Tuning an antibody Fv against a PqqD family protein

The starting design is a 237-residue antibody Fv, modelled against a mostly helical face of its target, a PqqD family protein from Lachnospiraceae. Every structure and outcome here comes from computational prediction, not from an assay.

Target: MSKYLNSDGYQREKKKYRIKPGYILREIAGEYVIVPVGAESKSPLENTVMAPNGSAVFIWKHFEEPSTLEDVVVQGMLEYDVTEDRMRRSVENFVTDALNYKILEEVE

Starting design: VH: QVQLQESGPGLVKPSETLSLTCTVSGYSIGSRHLWGWIRQPPGKGLEWIGSILGSTYKFYNPSLKTRVTISVDTSKNQFSLKLSSVTAADTAVYYCARIPPVRRKPGSRYRFAFDIWGQGTMVTVSS VL: QSALTQPPSASGSPGQSVTISCTGTSSDVGLLDYVSWYQQHPGKAPKLMIYEVSKRPSGVPDRFSGSKSGNTASLTVSGLQAEDEADYYCSSNDGRYITVFGGGTKLTVL

The predicted pose of the binder on its target:
Amino acid sequence: MSKYLNSDGYQREKKKYRIKPGYILREIAGEYVIVPVGAESKSPLENTVMAPNGSAVFIWKHFEEPSTLEDVVVQGMLEYDVTEDRMRRSVENFVTDALNYKILEEVE
Amino acid sequence: QVQLQESGPGLVKPSETLSLTCTVSGYSIGSRHLWGWIRQPPGKGLEWIGSILGSTYKFYNPSLKTRVTISVDTSKNQFSLKLSSVTAADTAVYYCARIPPVRRKPGSRYRFAFDIWGQGTMVTVSS
Amino acid sequence: QSALTQPPSASGSPGQSVTISCTGTSSDVGLLDYVSWYQQHPGKAPKLMIYEVSKRPSGVPDRFSGSKSGNTASLTVSGLQAEDEADYYCSSNDGRYITVFGGGTKLTVL
């Protein structure tokens, strides 16, 4: 959720997010799954595998390093021929879901 | 075929606002390119002013950020620069340019280079 | 003071090779991974010669090449010709979207 994203594009007080250590993205049979690995996994998802769609894979990869929501939206608008609103909605939905599953974390 | 052309007043008084427009032909302003402004004082180097993606995502040189506004008018296929509170130090040739998405490999972040430039327009700040 | 430093001048005789350096002055990781180079003749707009360190846009002669090593990117002009006399600027992104230019190098063909 980005309360400071307005039509003017100012970037003050930007929150950064990162995929938590202990999760990897694997391609299996043409589909992607998120797999908890190693001792660094602390998620209650150890028995659950998420199957992200194509844009979610893109968004995941751009959160492997600390990034703002705006950063990933900008990168997505360069990757896909999509409207700004559609790309923002996709990134916002990813962040909401990934935070709920404790796969994503807010960083400083 | 893609062409960028700067337009605007060549003379601006100190403390006023410099206002320039870049008209893009042969390509629609859209989501897959950024559009930038760069300036060059006489006899000096290039300085990036700012860039815009879509209508919302604006990126400004931190040294100019408080004085710069970049905007897009999609109906005219134009983007513009306003630089407020100008001084003699703002005297320069002003260029607009297109920024295609370039990256090293799939999955890496896009970085920016300027592949198409306008011819430039001289703006003098003088009383 | 730019995050990218270039020598103010360079020179060579026709047919020789000249290398222009671009050195990072910031601690930003990966600053030189995305260096681009621009050629500018007097009174003209800059022209993109190299992007992403070593890639040439269509229409740029292969005697223009780019490389990097450590904290220094380089533009090499081989087979130097009179029309190569120009100012050359390196550029990259400092941070994700902030563009920086080097101070420029005046290349003289002797």

Numbering is sequential along each chain and follows no antibody scheme. Binder residues are marked VH or VL.

The Fv covers a hydrophobic patch bordered by acids. VH L53 and Y57 lie against target V74 and M77, while VH L34, L53, P101, Y110 and F112 gather around target L78. At the border, VH R109 and VL R96 form salt bridges with target D71, VH R103 pairs with target E79, and VH T56 hydrogen-bonds to target E84. Each candidate is built on the best design so far, called the working design, and compared with it.

Candidate 1. With VH R32V + VH R109Y + VL Y97K in place, binding is expected to decrease. In the working design, VH R32 hydrogen-bonds to the backbone of target L78, and VH R109 and VL Y97 both engage target D71 and Q75. The variant cannot be placed reliably, so its contacts are unknown. Disrupting that polar network is a plausible cost, though no single mutation can be blamed.

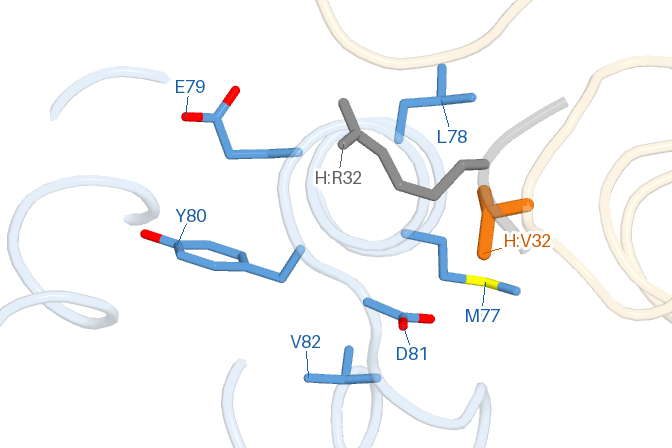
VH R32V, overlaid on the working design's pose near target L78, E79 and Y80, with the old side chain gray, the new one orange and target residues blue. Dashes in these pictures mark polar contacts in a single prediction; the discussion ignores those that don't recur across predictions.

Candidate 2. Judged against the working design, VH R103V + VL Y97L gives weaker predicted binding. Valine cannot reproduce the salt bridge from VH R103 to target E79, and leucine lacks the hydroxyl of VL Y97, which hydrogen-bonds to target D71 and Q75. No dependable pose emerges, but purely hydrocarbon side chains seem a poor match for these polar partners.

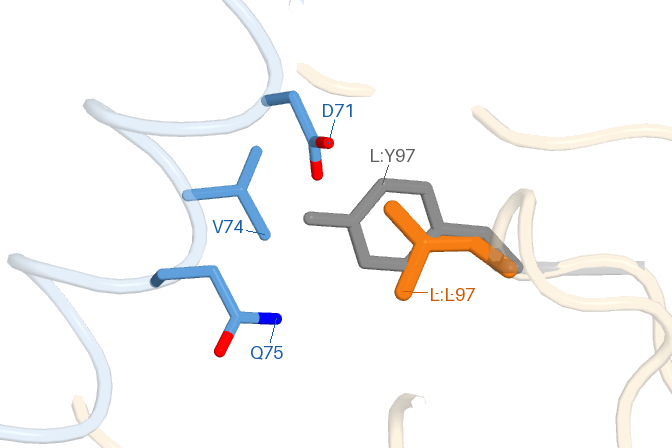
VL Y97L, overlaid on the working design's pose beside target D71, V74 and Q75.

Candidate 3. The binder with VH Y57N + VH R103H + VH R109N is predicted to be a far weaker hit. VH Y57 normally spreads across target E70, V73, V74, M77 and E84, more surface than asparagine could cover. The two arginines supply salt bridges to target E79 and D71. The new arrangement is uncertain, but the candidate probably gives up packing and charge pairing together.

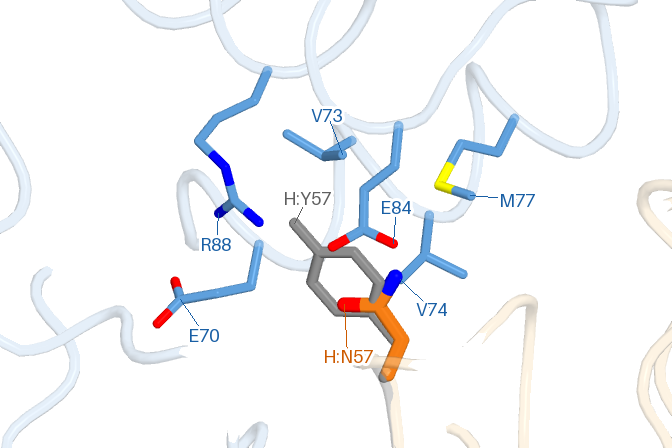
VH Y57N, overlaid on the working design's pose among target E70, V73, V74, M77 and E84.

Candidate 4. With VH Y57F + VH K58E + VH P101V, the binder is expected to bind much less tightly. VH position 57 keeps its ring and loses only a hydroxyl. VH K58 has no lasting target contact, but reversing its charge may be unwelcome near an acidic surface. Replacing VH P101, which rests on target L78, could also reshape CDR-H3. Without a trustworthy pose, these possibilities stay open.

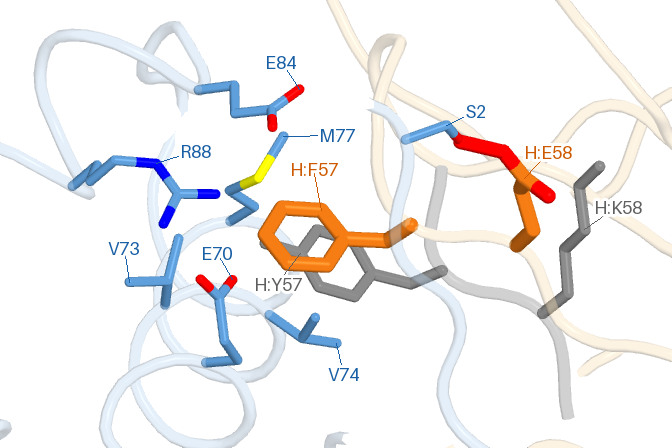
VH Y57F + VH K58E, with target E70, V74, M77, E84 and R88.

Candidate 5. The VH F59I + VH Y110A variant may well bind as tightly as the working design, according to the prediction. VH position 59 loses its contact with target V74. VH A110 keeps the backbone hydrogen bond to target Q75, but gives up the tyrosine's packing on target Q75, L78 and E79 and its hydrogen bond to the last of these. The pose shifts, trading some contacts for others: VH R32, for example, now rests against target L78 and bonds to the backbone of target E79 instead. That rearrangement may offset the losses. Neither mutation is kept.

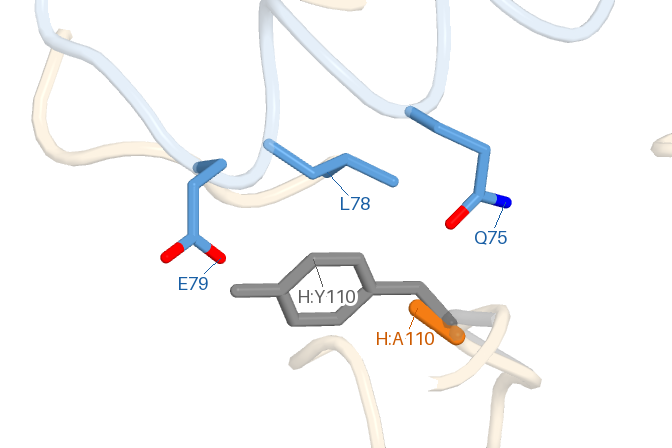
VH Y110A beside target Q75, L78 and E79.

Candidate 6. For VH L53W + VH G54Q + VH G107P, the computed outcome is a much looser binder. VH L53 fits against target V74, M77 and L78, where tryptophan may be too bulky. VH G54 makes no regular contact and VH G107 only grazes target H62, but glycines permit backbone shapes that other residues resist. Crowding and loop strain are both guesses, since the variant settles into no clear pose.

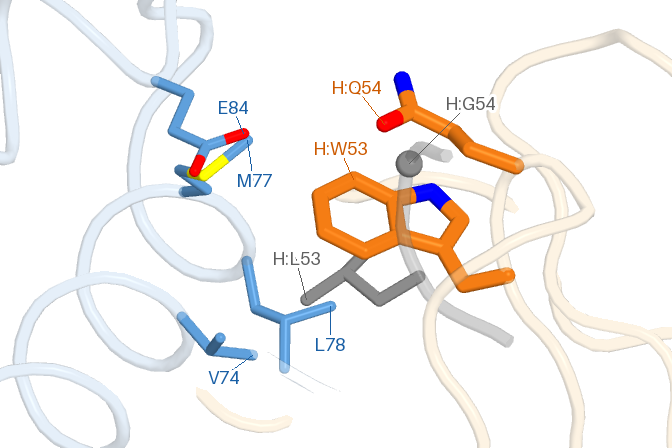
VH L53W + VH G54Q near target V74, M77, L78 and E84.

Candidate 7. Once VH T56D + VL Y97S is introduced, binding is expected to fall sharply. VH T56 touches and hydrogen-bonds to target E84, so aspartate would bring two negative charges together. Serine is probably too short to replace VL Y97 against target D71, V74 and Q75. Either could hurt, and the modelled complex is too uncertain to separate them.

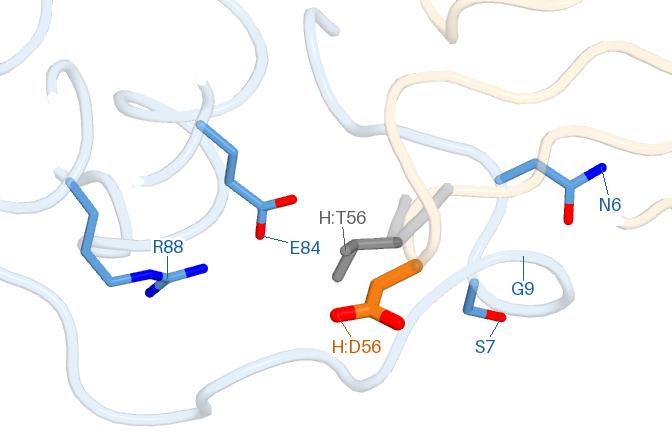
VH T56D with target E84 and R88, along with target N6, S7 and G9.

Candidate 8. Compared with the working design, VH L34E + VH Y57M + VH F59M greatly diminishes predicted binding. All three original residues meet the hydrophobic patch: VH L34 at target L78, and both aromatic rings at target V74. The new contacts cannot be resolved, but placing a charge beside a leucine while removing two flat rings would plausibly spoil that fit.

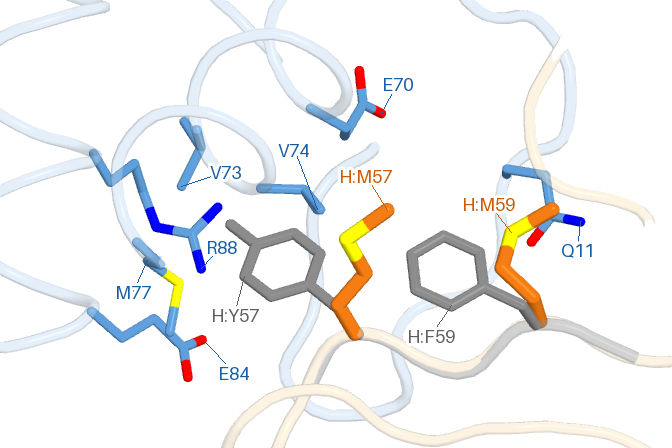
VH Y57M + VH F59M, overlaid on the working design's pose near target E70, V73, V74 and M77.

Candidate 9. The binder carrying VH Y57L + VH Y110F is a weaker hit in the prediction. Leucine offers less surface than VH Y57 presents to target V73, V74 and M77, and phenylalanine cannot make the side-chain hydrogen bond from VH Y110 to target E79. There is no reliable pose to inspect. Because candidate 5 tolerates alanine at VH position 110, suspicion falls mainly on VH Y57L.

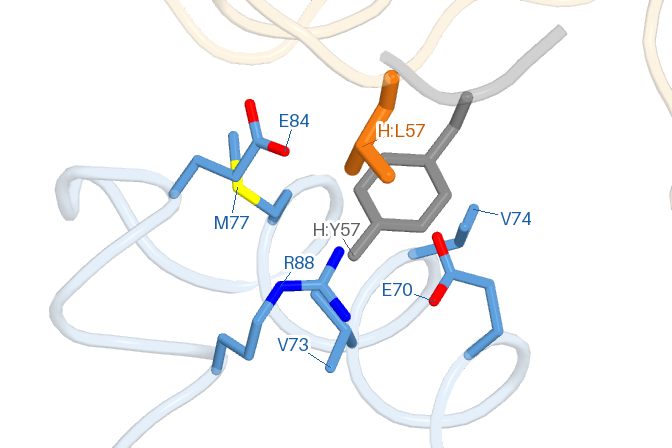
VH Y57L among target E70, V73, V74, M77 and E84.

Candidate 10. With VH Y57D + VH F112W, the binder is expected to hold on far less tightly. Aspartate would put a small acid where the tyrosine spans target E70 and E84, and tryptophan may crowd the spot where VH F112 meets target L78. Both readings rest on the old contacts, as the variant's placement is unclear. The starting design remains the working design.

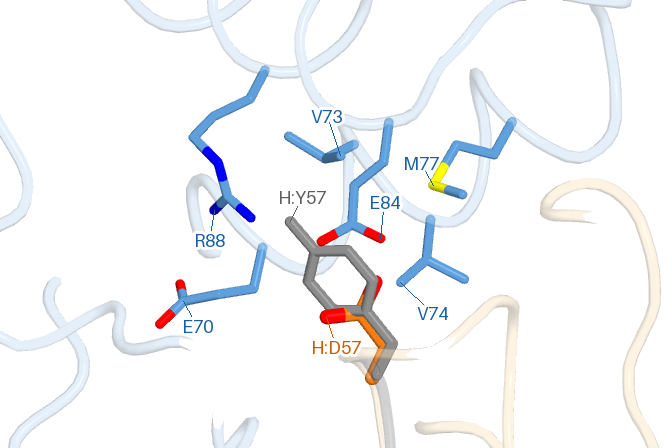
VH Y57D, overlaid on the working design's pose near target E70, V74, M77 and E84.

Candidate 11. As modelled, the VH T56N + VH F114I variant may well bind more tightly than the working design. VH N56 preserves the packing and hydrogen bond with target E84, and the backbone of VH S55 gains a bond to the same residue. A neutral amide may suit that acid better than the aspartate of candidate 7. VH position 114 has no persistent target contact before or after, though it could act indirectly. Meanwhile VH L34 leaves target L78, and VL R96 loses its bond to target P66 and its packing on target D71. Both mutations are carried forward.

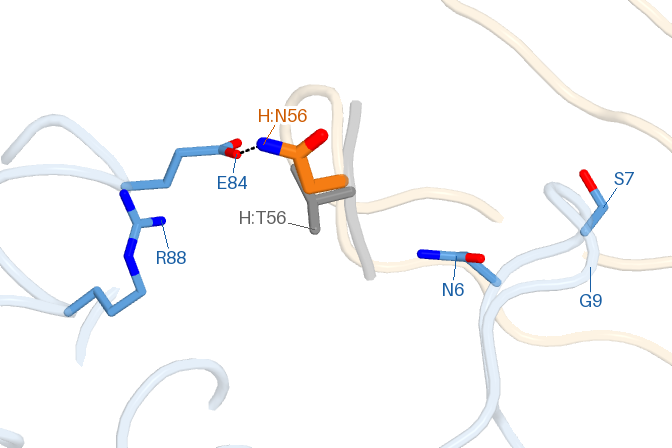
VH T56N with target N6, S7, G9, E84 and R88.

Candidate 12. For VH S55E + VH N56R + VL N93E, the computed outcome is a likely tighter binder. VH R56 turns the hydrogen bond with target E84 into a salt bridge, which may explain the gain despite the like charge of nearby target R88. VH E55 only brushes target E84, losing the backbone bond, and VL position 93 still makes no stable contact. The pose shifts, and VH R109 gives up contacts with target H62 and S67. All three mutations join the working design, their separate effects untested.

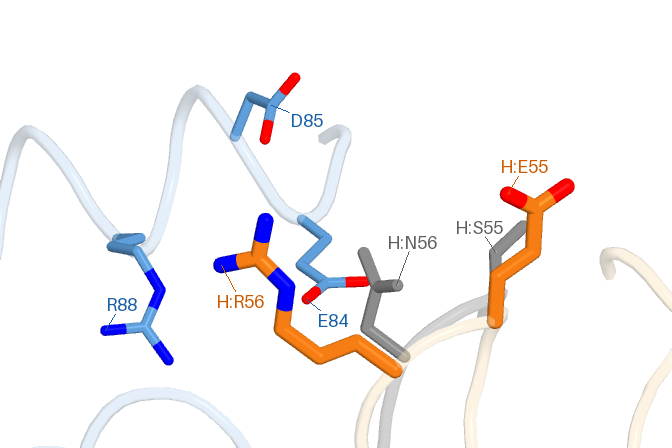
VH N56R + VH S55E beside target E84, D85 and R88.

Candidate 13. After VH L53I + VH P100A, binding is expected to increase. VH I53 touches the same target residues as the leucine, V74, M77 and L78, and VH position 100 has no consistent contact in either form. Elsewhere, VH L34 returns to target L78 and the backbone of VH E55 bonds to target E84. The mutated residues' own contacts do not explain the gain, which may reflect a subtle reseating of the loops. Both mutations are kept.

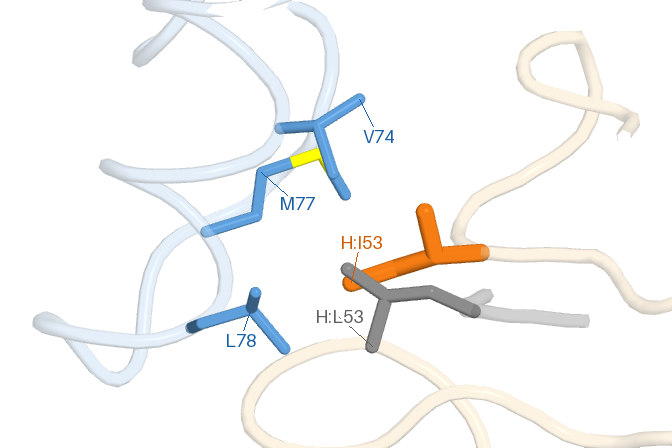
VH L53I against target V74, M77 and L78.

Candidate 14. Set against the working design, VH R103K + VH Y110S leaves predicted binding about the same. Lysine maintains the salt bridge to target E79. VH S110 retains the backbone bond to target Q75 and contact with target L78, but loses the tyrosine's other interactions. New backbone bonds from VH G107 to target H62 and E79 may compensate. As in candidate 5, the large ring looks dispensable. The working design stays as it is.

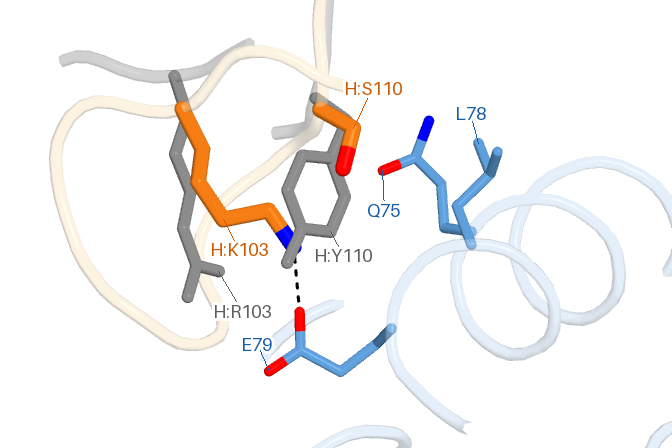
VH Y110S + VH R103K beside target Q75, L78 and E79.

Candidate 15. The binder with VH S31G + VH P101D is predicted to be a weaker hit. VH G31 loses the serine's faint touch on target D81, and VH D101 loses the proline's packing against target L78. Exchanging a rigid, nonpolar ring for an acid seems the likelier cause, though the pair is only tried together. Neither mutation is kept.

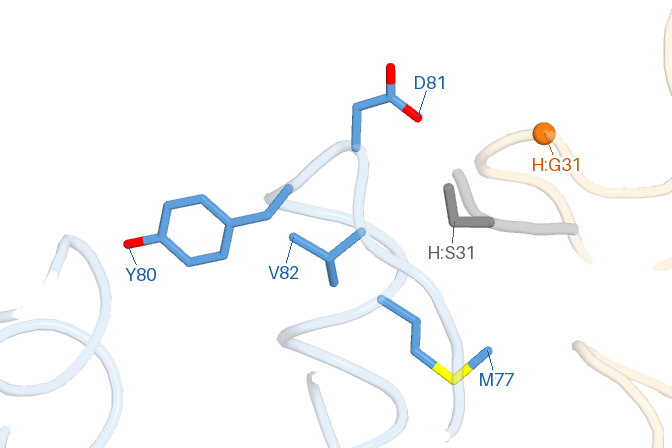
VH S31G near target M77, Y80, D81 and V82.

The best design overall is candidate 13, which differs from the start by VH L53I + VH S55E + VH T56R + VH P100A + VH F114I + VL N93E. Its predicted binding is far better than the starting design's, with moderate confidence in the modelled interface.

Final design: VH: QVQLQESGPGLVKPSETLSLTCTVSGYSIGSRHLWGWIRQPPGKGLEWIGSIIGERYKFYNPSLKTRVTISVDTSKNQFSLKLSSVTAADTAVYYCARIAPVRRKPGSRYRFAIDIWGQGTMVTVSS VL: QSALTQPPSASGSPGQSVTISCTGTSSDVGLLDYVSWYQQHPGKAPKLMIYEVSKRPSGVPDRFSGSKSGNTASLTVSGLQAEDEADYYCSSEDGRYITVFGGGTKLTVL

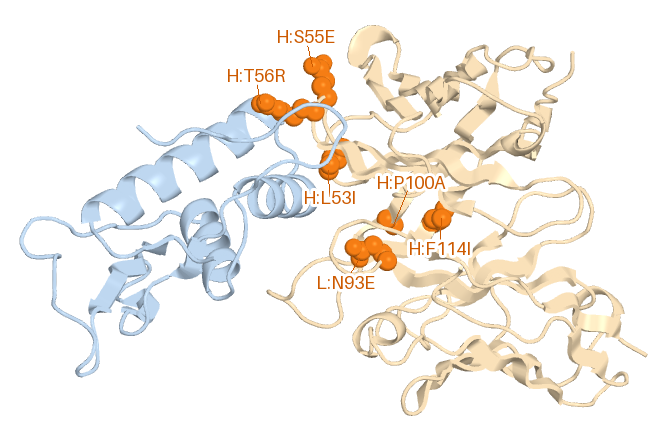
The whole final complex, with the target pale blue, the binder pale orange and side chains that differ from the start as orange spheres.

For this target, the predictions favor close hydrophobic cover of target V74, M77 and L78. That means a medium aliphatic side chain at VH position 53 and tyrosine at VH position 57, supported by VH L34, P101 and F112. Every candidate that replaces VH Y57, VH P101 or VL Y97 fares worse, although always alongside other mutations.

Around that patch, they favor positive charges and hydrogen-bond donors facing the acids: arginine at VH position 56 for target E84, arginine or lysine at VH position 103 for target E79, and VH R109 with VL Y97 for target D71 and Q75. VH position 110 bonds through its backbone and can accept a small side chain. The changes to avoid appear to be tryptophans crowding target L78, loss of the tyrosines at VH position 57 and VL position 97, and acids at VH positions 34, 56, 57 and 101, where they would face the target's hydrophobic patch or its own negative charges.